Substitutions in a nanobody designed against an HPF/RaiA family protein

The target, an HPF/RaiA family ribosome-associated protein from Planctomycetia: MMWTLKRGRGCAGADLVEHVDRRLHFALARFSARIARVTVFLDDVNGPRGGVDKVCRIVVRLRNGGDVVATVEDVDWVAAVDRATTRIGHSVGREVARTRTVRGGPWDIRGADVGGAAGRR

The starting nanobody: EVQLVESGGGLVQPGGSLRLSCVGSGRTFGSYSTGWYRQAPGQEPEFLARISSVGWLMYADSVKGRFTISRDLAKSTVYLQMDYLKPEDTAVYYCNALHYSRQGSAWGQGTQVTVSS

Backbone model:
Amino acid sequence: MMWTLKRGRGCAGADLVEHVDRRLHFALARFSARIARVTVFLDDVNGPRGGVDKVCRIVVRLRNGGDVVATVEDVDWVAAVDRATTRIGHSVGREVARTRTVRGGPWDIRGADVGGAAGRR
Amino acid sequence: EVQLVESGGGLVQPGGSLRLSCVGSGRTFGSYSTGWYRQAPGQEPEFLARISSVGWLMYADSVKGRFTISRDLAKSTVYLQMDYLKPEDTAVYYCNALHYSRQGSAWGQGTQVTVSS
């Protein structure tokens, strides 16, 4: 699995890159067999005075196709990354579950149900 | 804690290649995410690549396709293979190691890479 950091404006400091790495590990490492690529986009956009201006967008490309996306805006980089990585972890988990074979049907292969009639029912 | 030592820097002509090495000391070096950064004089530090403790590869978009990060856990070493070097790759290159359960990270002393004809 590979992830890429893209920048809108400015440089991500080493501490922020380390934080992204830590958060992605905790959010996504268990799904690594299903993930082809992760892209993290960090941008410091101009908001209204006193507004939110840090954007973290995470795109996960799954190996079987399709993208899962989370975008968070916050006044603070760490908060934006924390919330985006939490959200992407939950969204990937849901997408992985949606694409699995339904348990107990003809799609759920168990050793004890070999043979045409047993799986079929 | 882990201590890091970089090596493999030097002078190279444009279009050439270098392989940087980052040797770590410590019983659990394989439990670290290890990466490479560079800084040219008068510029902001730049992230290049990381390899996570579980083998995830991470690249800055600017060096993808030219730079390759790898590791040899038996030797407690992380490598940065740099191909098709350009004068703008001239910088001090730093190795960094992060343990996910600890605050902060470890840095090496840096190794100079100079790309000049």
């Amino acid at each position: 699995m590979m992830w890429t950091l893209k920048r809108g404006r400015g440089c991500a400091g080493a501490d922020l890159v380390e934080h992204v790495d830590r958060r992605l590990h905790f959010a996504l490492a268990r799904f690594s067999a299903r993930i082809a690529r992760v892209t993290v986009f960090l941008d410091d956009v101009n908001g209204p005075r006193g507004g939110v201006d840090k954007v973290c967008r995470i795109v996960v490309r799954l190996r079987n196709g399709g993208d899962v996306v989370a975008t968070v805006e916050d006044v603070d980089w760490v908060a934006a990354v924390d919330r985006a990585t939490t959200r992407i972890g939950h969204s990937v988990g849901r997408e992985v579950a949606r694409t699995r074979t339904v348990r107990g049907g003809p799609w759920d292969i168990r050793g004890a149900d070999v043979g045409g009639a047993a799986g079929r029912r | 804690e882990v201590q890091l030592v970089e090596s493999g820097g030097g002078l190279v002509q444009p279009g050439g290649s270098l392989r940087l090495s980052c040797v770590g000391s410590g019983r659990t070096f394989g439990s670290y995410s290890t990466g490479w950064y560079r800084q040219a004089p008068g510029q902001e530090p730049e992230f290049l690549a990381r390899i996570s403790s579980v083998g995830w590869l991470m690249y800055a978009d600017s060096v993808k396709g030219r730079f390759t990060i790898s590791r040899d856990l038996a030797k407690s070493t992380v490598y940065l293979q740099m191909d098709y070097l350009k004068p703008e790759d001239t910088a001090v290159y730093y190795c960094n190691a992060l343990h996910y359960s600890r605050q902060g990270s470890a840095w090496g002393q840096g190794t100079q890479v100079t790309v000049s004809s």

The site combines the target's N-terminal strand with a helical face bearing E18, D21, R22 and H25. The nanobody's CDR2 pairs with the strand, while CDR3 lies against the helix. Numbering is sequential along each chain and follows no antibody scheme. All structures and outcomes here are computed, not measured in a laboratory.

What does W56->L + R102->D + G104->D do, when W56 rests on target M1, L24, L28, A29 and S32, R102 has a backbone hydrogen bond with target R22, and G104 grazes that arginine? Predicted binding is much weaker, with no reliable pose. Shrinking the tryptophan may leave a hydrophobic patch poorly covered, though the aspartates could also contribute.

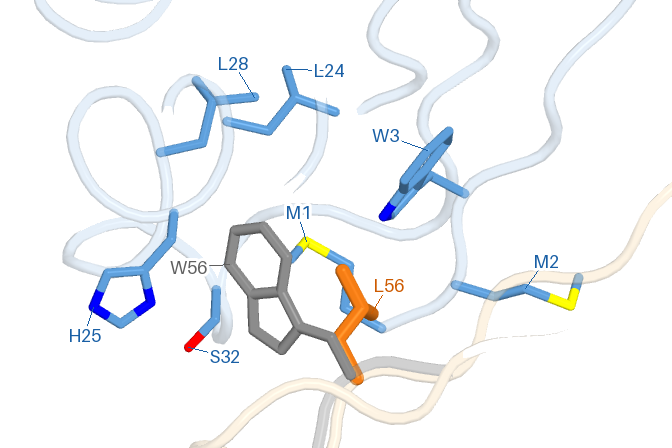
W56->L overlaid on the earlier pose near target M1, L24, L28 and S32, with the old side chain gray, the new one orange and target residues blue. The close-ups each come from a single predicted structure, whose polar contacts are dashed; the discussion ignores those that don't recur across predictions.

How does W56->L + M58->H + S105->K fare, given that M58 touches target W3 and D21, and S105 hydrogen-bonds to target E18? The modelled interface deteriorates sharply, and the nanobody's placement becomes uncertain. Losing W56 is again a suspect, but neither variant isolates it.

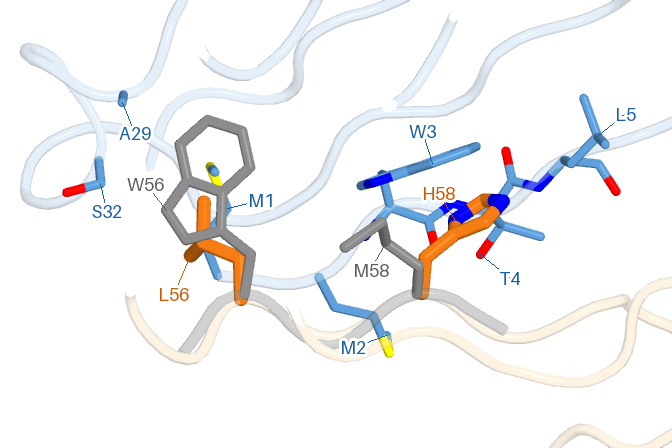
W56->L + M58->H overlaid on the earlier pose near target M1, W3, L5 and S32.

What about L98->V + Y100->E + R102->S, where L98 contacts target E18, Y100 hydrogen-bonds to target D21 and lies against R22 and H25, and R102 bonds to target R22? This variant is predicted to bind far worse and finds no dependable pose. Glutamate plausibly both forfeits the ring's packing and repels target D21, although the three effects cannot be separated.

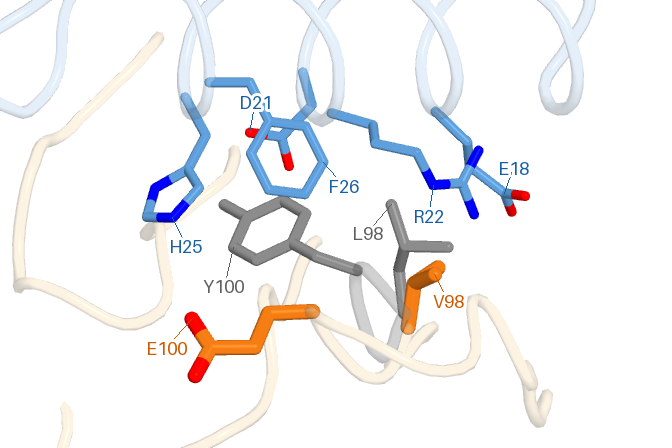
L98->V + Y100->E overlaid on the earlier pose near target E18, D21, R22 and H25.

Does L57->M matter, when L57 pairs backbone to backbone with target M1 and W3? Predicted binding is greatly reduced, leaving no clear pose. Methionine can make the same backbone bonds, so the contacts do not explain this.

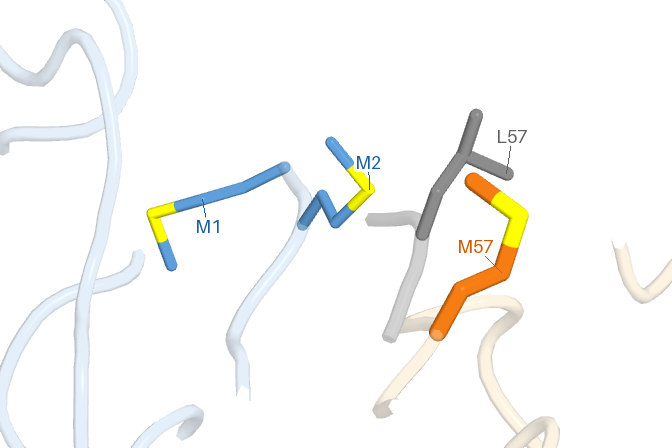
L57->M beside target M1 and M2.

What follows from N96->D + Y100->G, which replaces the hydrogen-bond partners of target E18 and D21, respectively? The pair is computed to be highly unfavorable, and no convincing complex forms. Aspartate may repel target E18, and glycine leaves no ring to cover the helix. Either could be responsible.

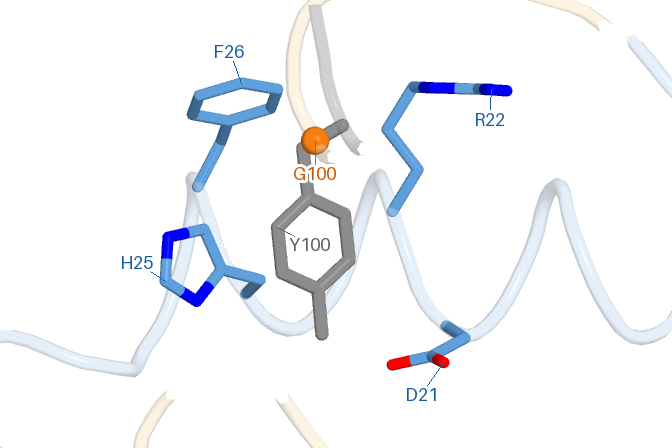
Y100->G overlaid on the earlier pose near target D21, R22, H25 and F26.

And L57->P + N96->E + L98->F, which changes a residue paired with the target strand and two that meet target E18? Predicted binding is far weaker, with the pose unresolved. Proline lacks the backbone NH used in strand pairing, and glutamate brings like charges together, so there are several likely causes.

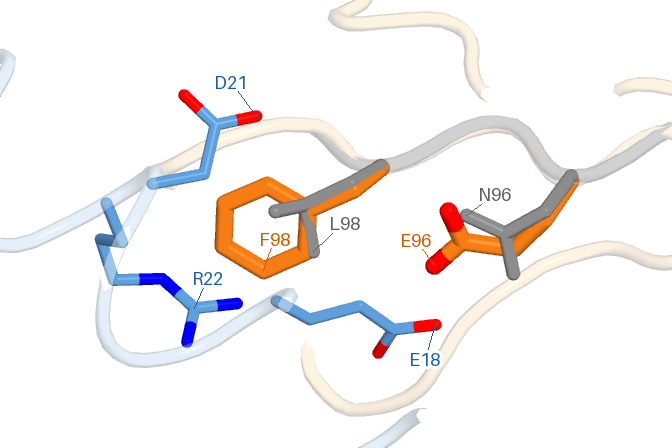
N96->E + L98->F overlaid on the earlier pose near target E18, D21 and R22.

What happens with S33->A + L57->V, where S33 in CDR1 hydrogen-bonds to target D21 and L57 pairs with the target strand? Predicted binding is reduced. V57 keeps the backbone bonds and touches target M2, but A33 makes no lasting contact. Other contacts shift, including a new salt bridge from binder D61 to target K6. The lost serine hydroxyl is a plausible cost, though valine may share the blame.

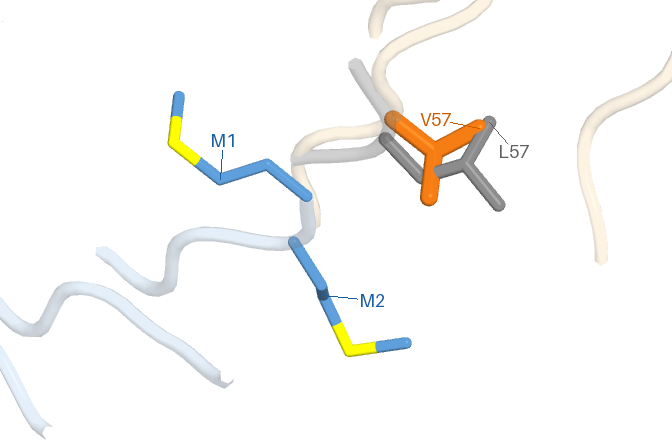
L57->V beside target M1 and M2.

How does L98->Q fare, at the CDR3 position resting on target E18? It is predicted to bind much worse, without a trustworthy pose. Flexible, polar glutamine may be a poor replacement for leucine's packing surface.

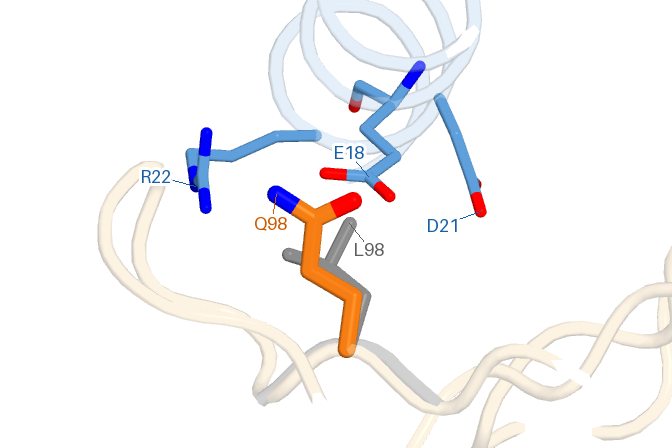
L98->Q overlaid on the earlier pose near target E18, D21 and R22.

What does M58->F + L98->F do, putting rings where methionine meets target W3 and D21 and leucine meets target E18? The modelled interface deteriorates severely, and no pose is well supported. Rigid rings may fit poorly, but neither is tested alone.

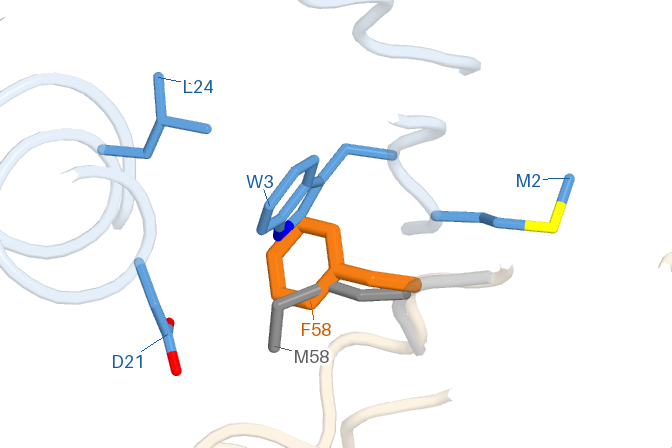
M58->F overlaid on the earlier pose near target W3, D21 and L24.

What is the effect of Y59->V, when Y59 lies against target M2 and shares backbone hydrogen bonds with target W3 and L5? Predicted binding is much reduced, and the complex is no longer well defined. Valine generally suits strands, so the loss suggests that tyrosine's larger side chain helps support this pairing.

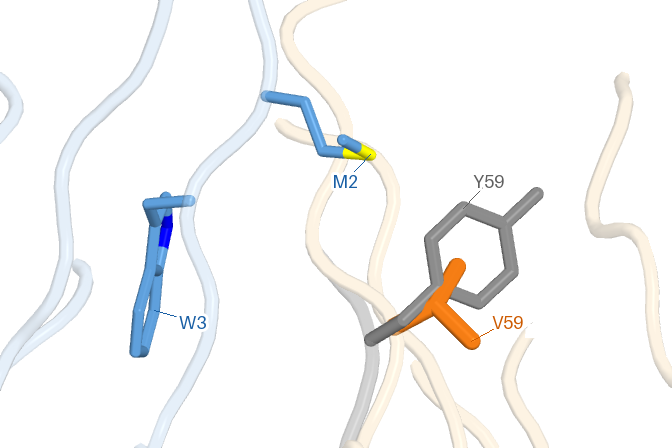
Y59->V beside target M2 and W3.

What about G104->E + S105->R, where G104 brushes target R22 and S105 hydrogen-bonds to target E18? Predicted binding is improved, and this variant replaces the start as the working design. R105 forms salt bridges with target D15 and E18, while E104 has no persistent partner. Binder D61 gains a backbone bond with target L5, and binder Q103 meets target R22 as R102 lets go. Charge pairing may explain the gain, though the substitutions are not tested separately.

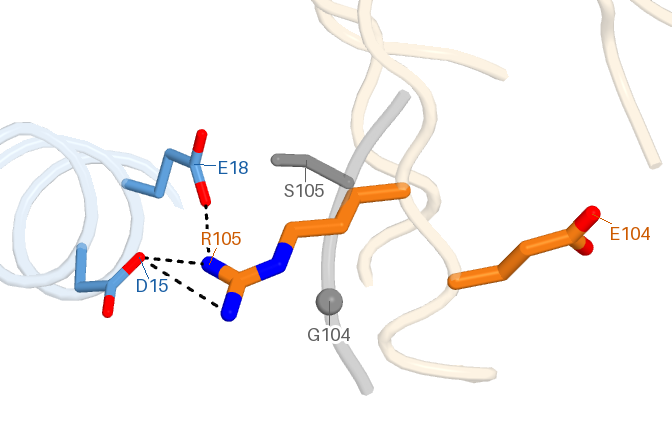
G104->E + S105->R near target D15 and E18.

Does S53->P make a difference, at a CDR2 residue that only skims target H25? The modelled interface improves, and proline joins the working design. P53 has no sustained target contact, though binder K64 settles against target M2. The benefit may be indirect, through a stiffer loop.

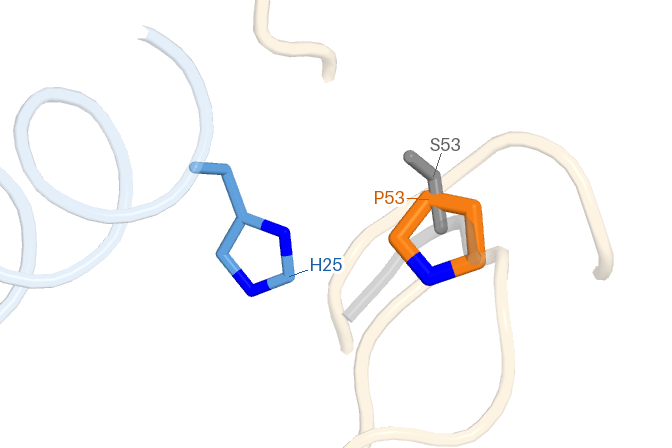
S53->P near target H25.

What does Q103->P do in CDR3, where the glutamine now leans on target R22? It is computed to be strongly unfavorable. That contact disappears, although binder W56 and M58 gain contacts with target W3 and L5, respectively. Proline may force an unsuitable shape on this loop.

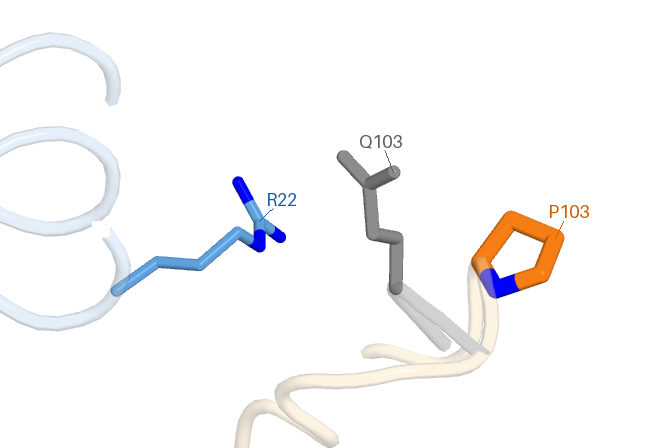
Q103->P near target R22.

And Q103->G, replacing the same neighbor of target R22? Predicted binding is essentially unchanged, and the working design keeps Q103. Glycine also gives up the contact, and binder L57 slips off target M2. Proline's penalty therefore probably comes from its backbone constraints more than from the missing glutamine.

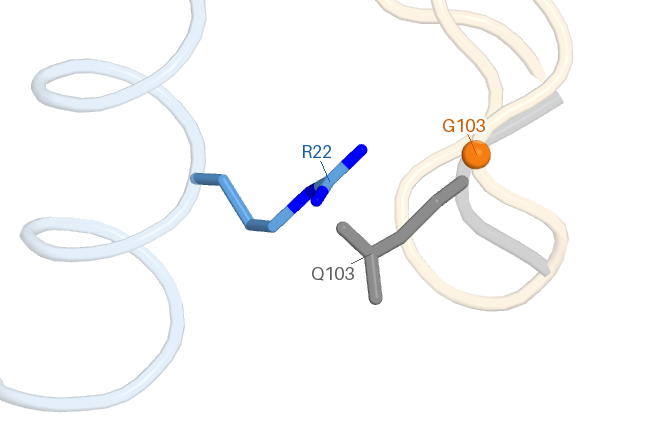
Q103->G near target R22.

How does S33->N fare, exchanging the hydroxyl that bonds to target D21 for an amide? It is predicted to bind far worse, with no settled pose. Asparagine can also donate hydrogen bonds, so its size or geometry is the likely problem.

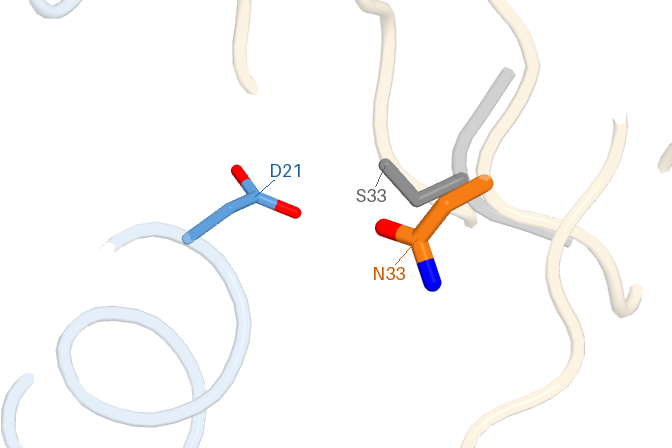
S33->N near target D21.

What comes of Y100->F, which keeps the ring against the target helix but removes the hydroxyl bonded to target D21? Predicted binding is much weaker. F100 still touches target D21, R22 and H25, but the hydrogen bond to D21 and the backbone bond with R22 are gone, as is binder L57's packing against target M2. The hydroxyl probably anchors the ring and its loop.

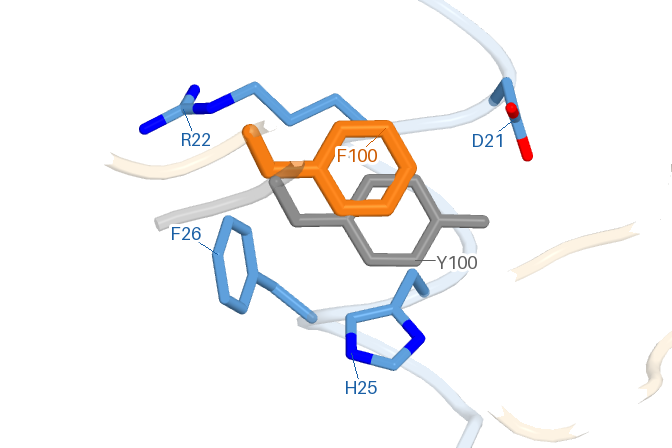
Y100->F among target D21, R22, H25 and F26.

What about V54->I + L98->Y + R105->S, when V54 has no regular contact, L98 rests on target E18, and R105 forms salt bridges with target D15 and E18? Predicted binding is stronger, and all three enter the working design. I54 reaches target H25, Y98 spans target E18 and R22, and S105 again hydrogen-bonds to target E18. Binder W56 gains a hydrogen bond to target S32 and binder E44 touches target C11, while M58 leaves target D21. Added packing may outweigh the lost salt bridges, but no single substitution can be credited. Phenylalanine at 98 appears only alongside other changes, so the value of Y98's hydroxyl remains open.

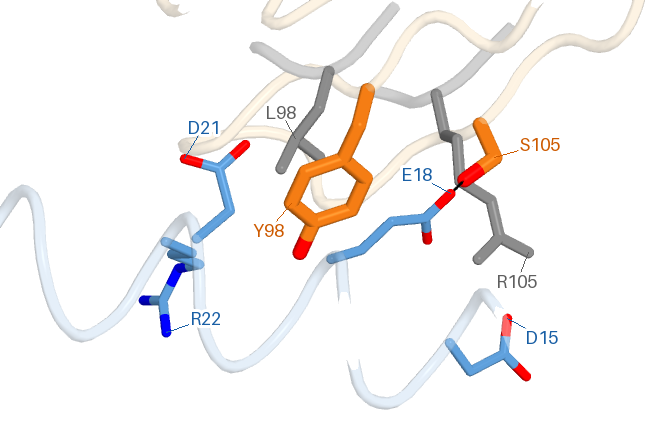
L98->Y + R105->S near target D15, E18, D21 and R22.

The best design overall carries S53->P + V54->I + L98->Y + G104->E. It is predicted to bind far better than the start, with a confidently modelled interface.

Its sequence: EVQLVESGGGLVQPGGSLRLSCVGSGRTFGSYSTGWYRQAPGQEPEFLARISPIGWLMYADSVKGRFTISRDLAKSTVYLQMDYLKPEDTAVYYCNAYHYSRQESAWGQGTQVTVSS

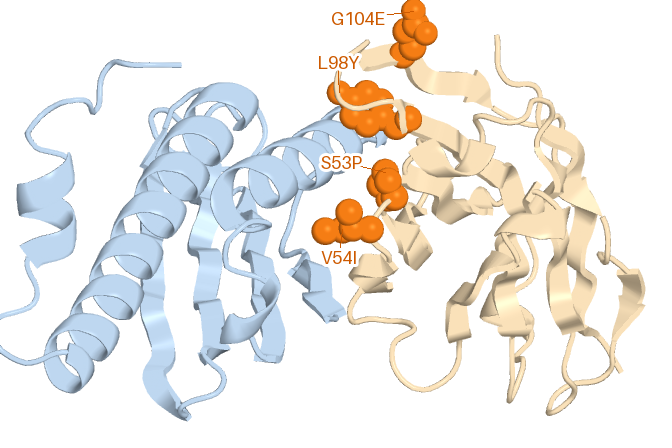
The final complex, with the target pale blue, the nanobody pale orange and side chains that differ from the start as orange spheres.

What does this target want from a binder? Along the target strand, the predictions favor backbone pairing through binder L57, Y59 and D61, with leucine and tyrosine retained even though their hydrogen bonds use the main chain. Nearby they favor proline at 53 and, on evidence from combined substitutions only, a large aromatic at 56, methionine at 58 and isoleucine at 54.

On the helix, they favor hydrogen-bond donors facing the acids: small S33, charged R50 and aromatic Y100 at target D21, and N96 and S105 at target E18. Arginine is also accommodated at binder position 105, while 98 appears to need a packing side chain such as leucine or tyrosine. The predictions argue against removing Y100's hydroxyl and against asparagine at 33, glutamine at 98 or proline at 103. Less certainly, they disfavor acids at 96 and 100, which would face the target's own.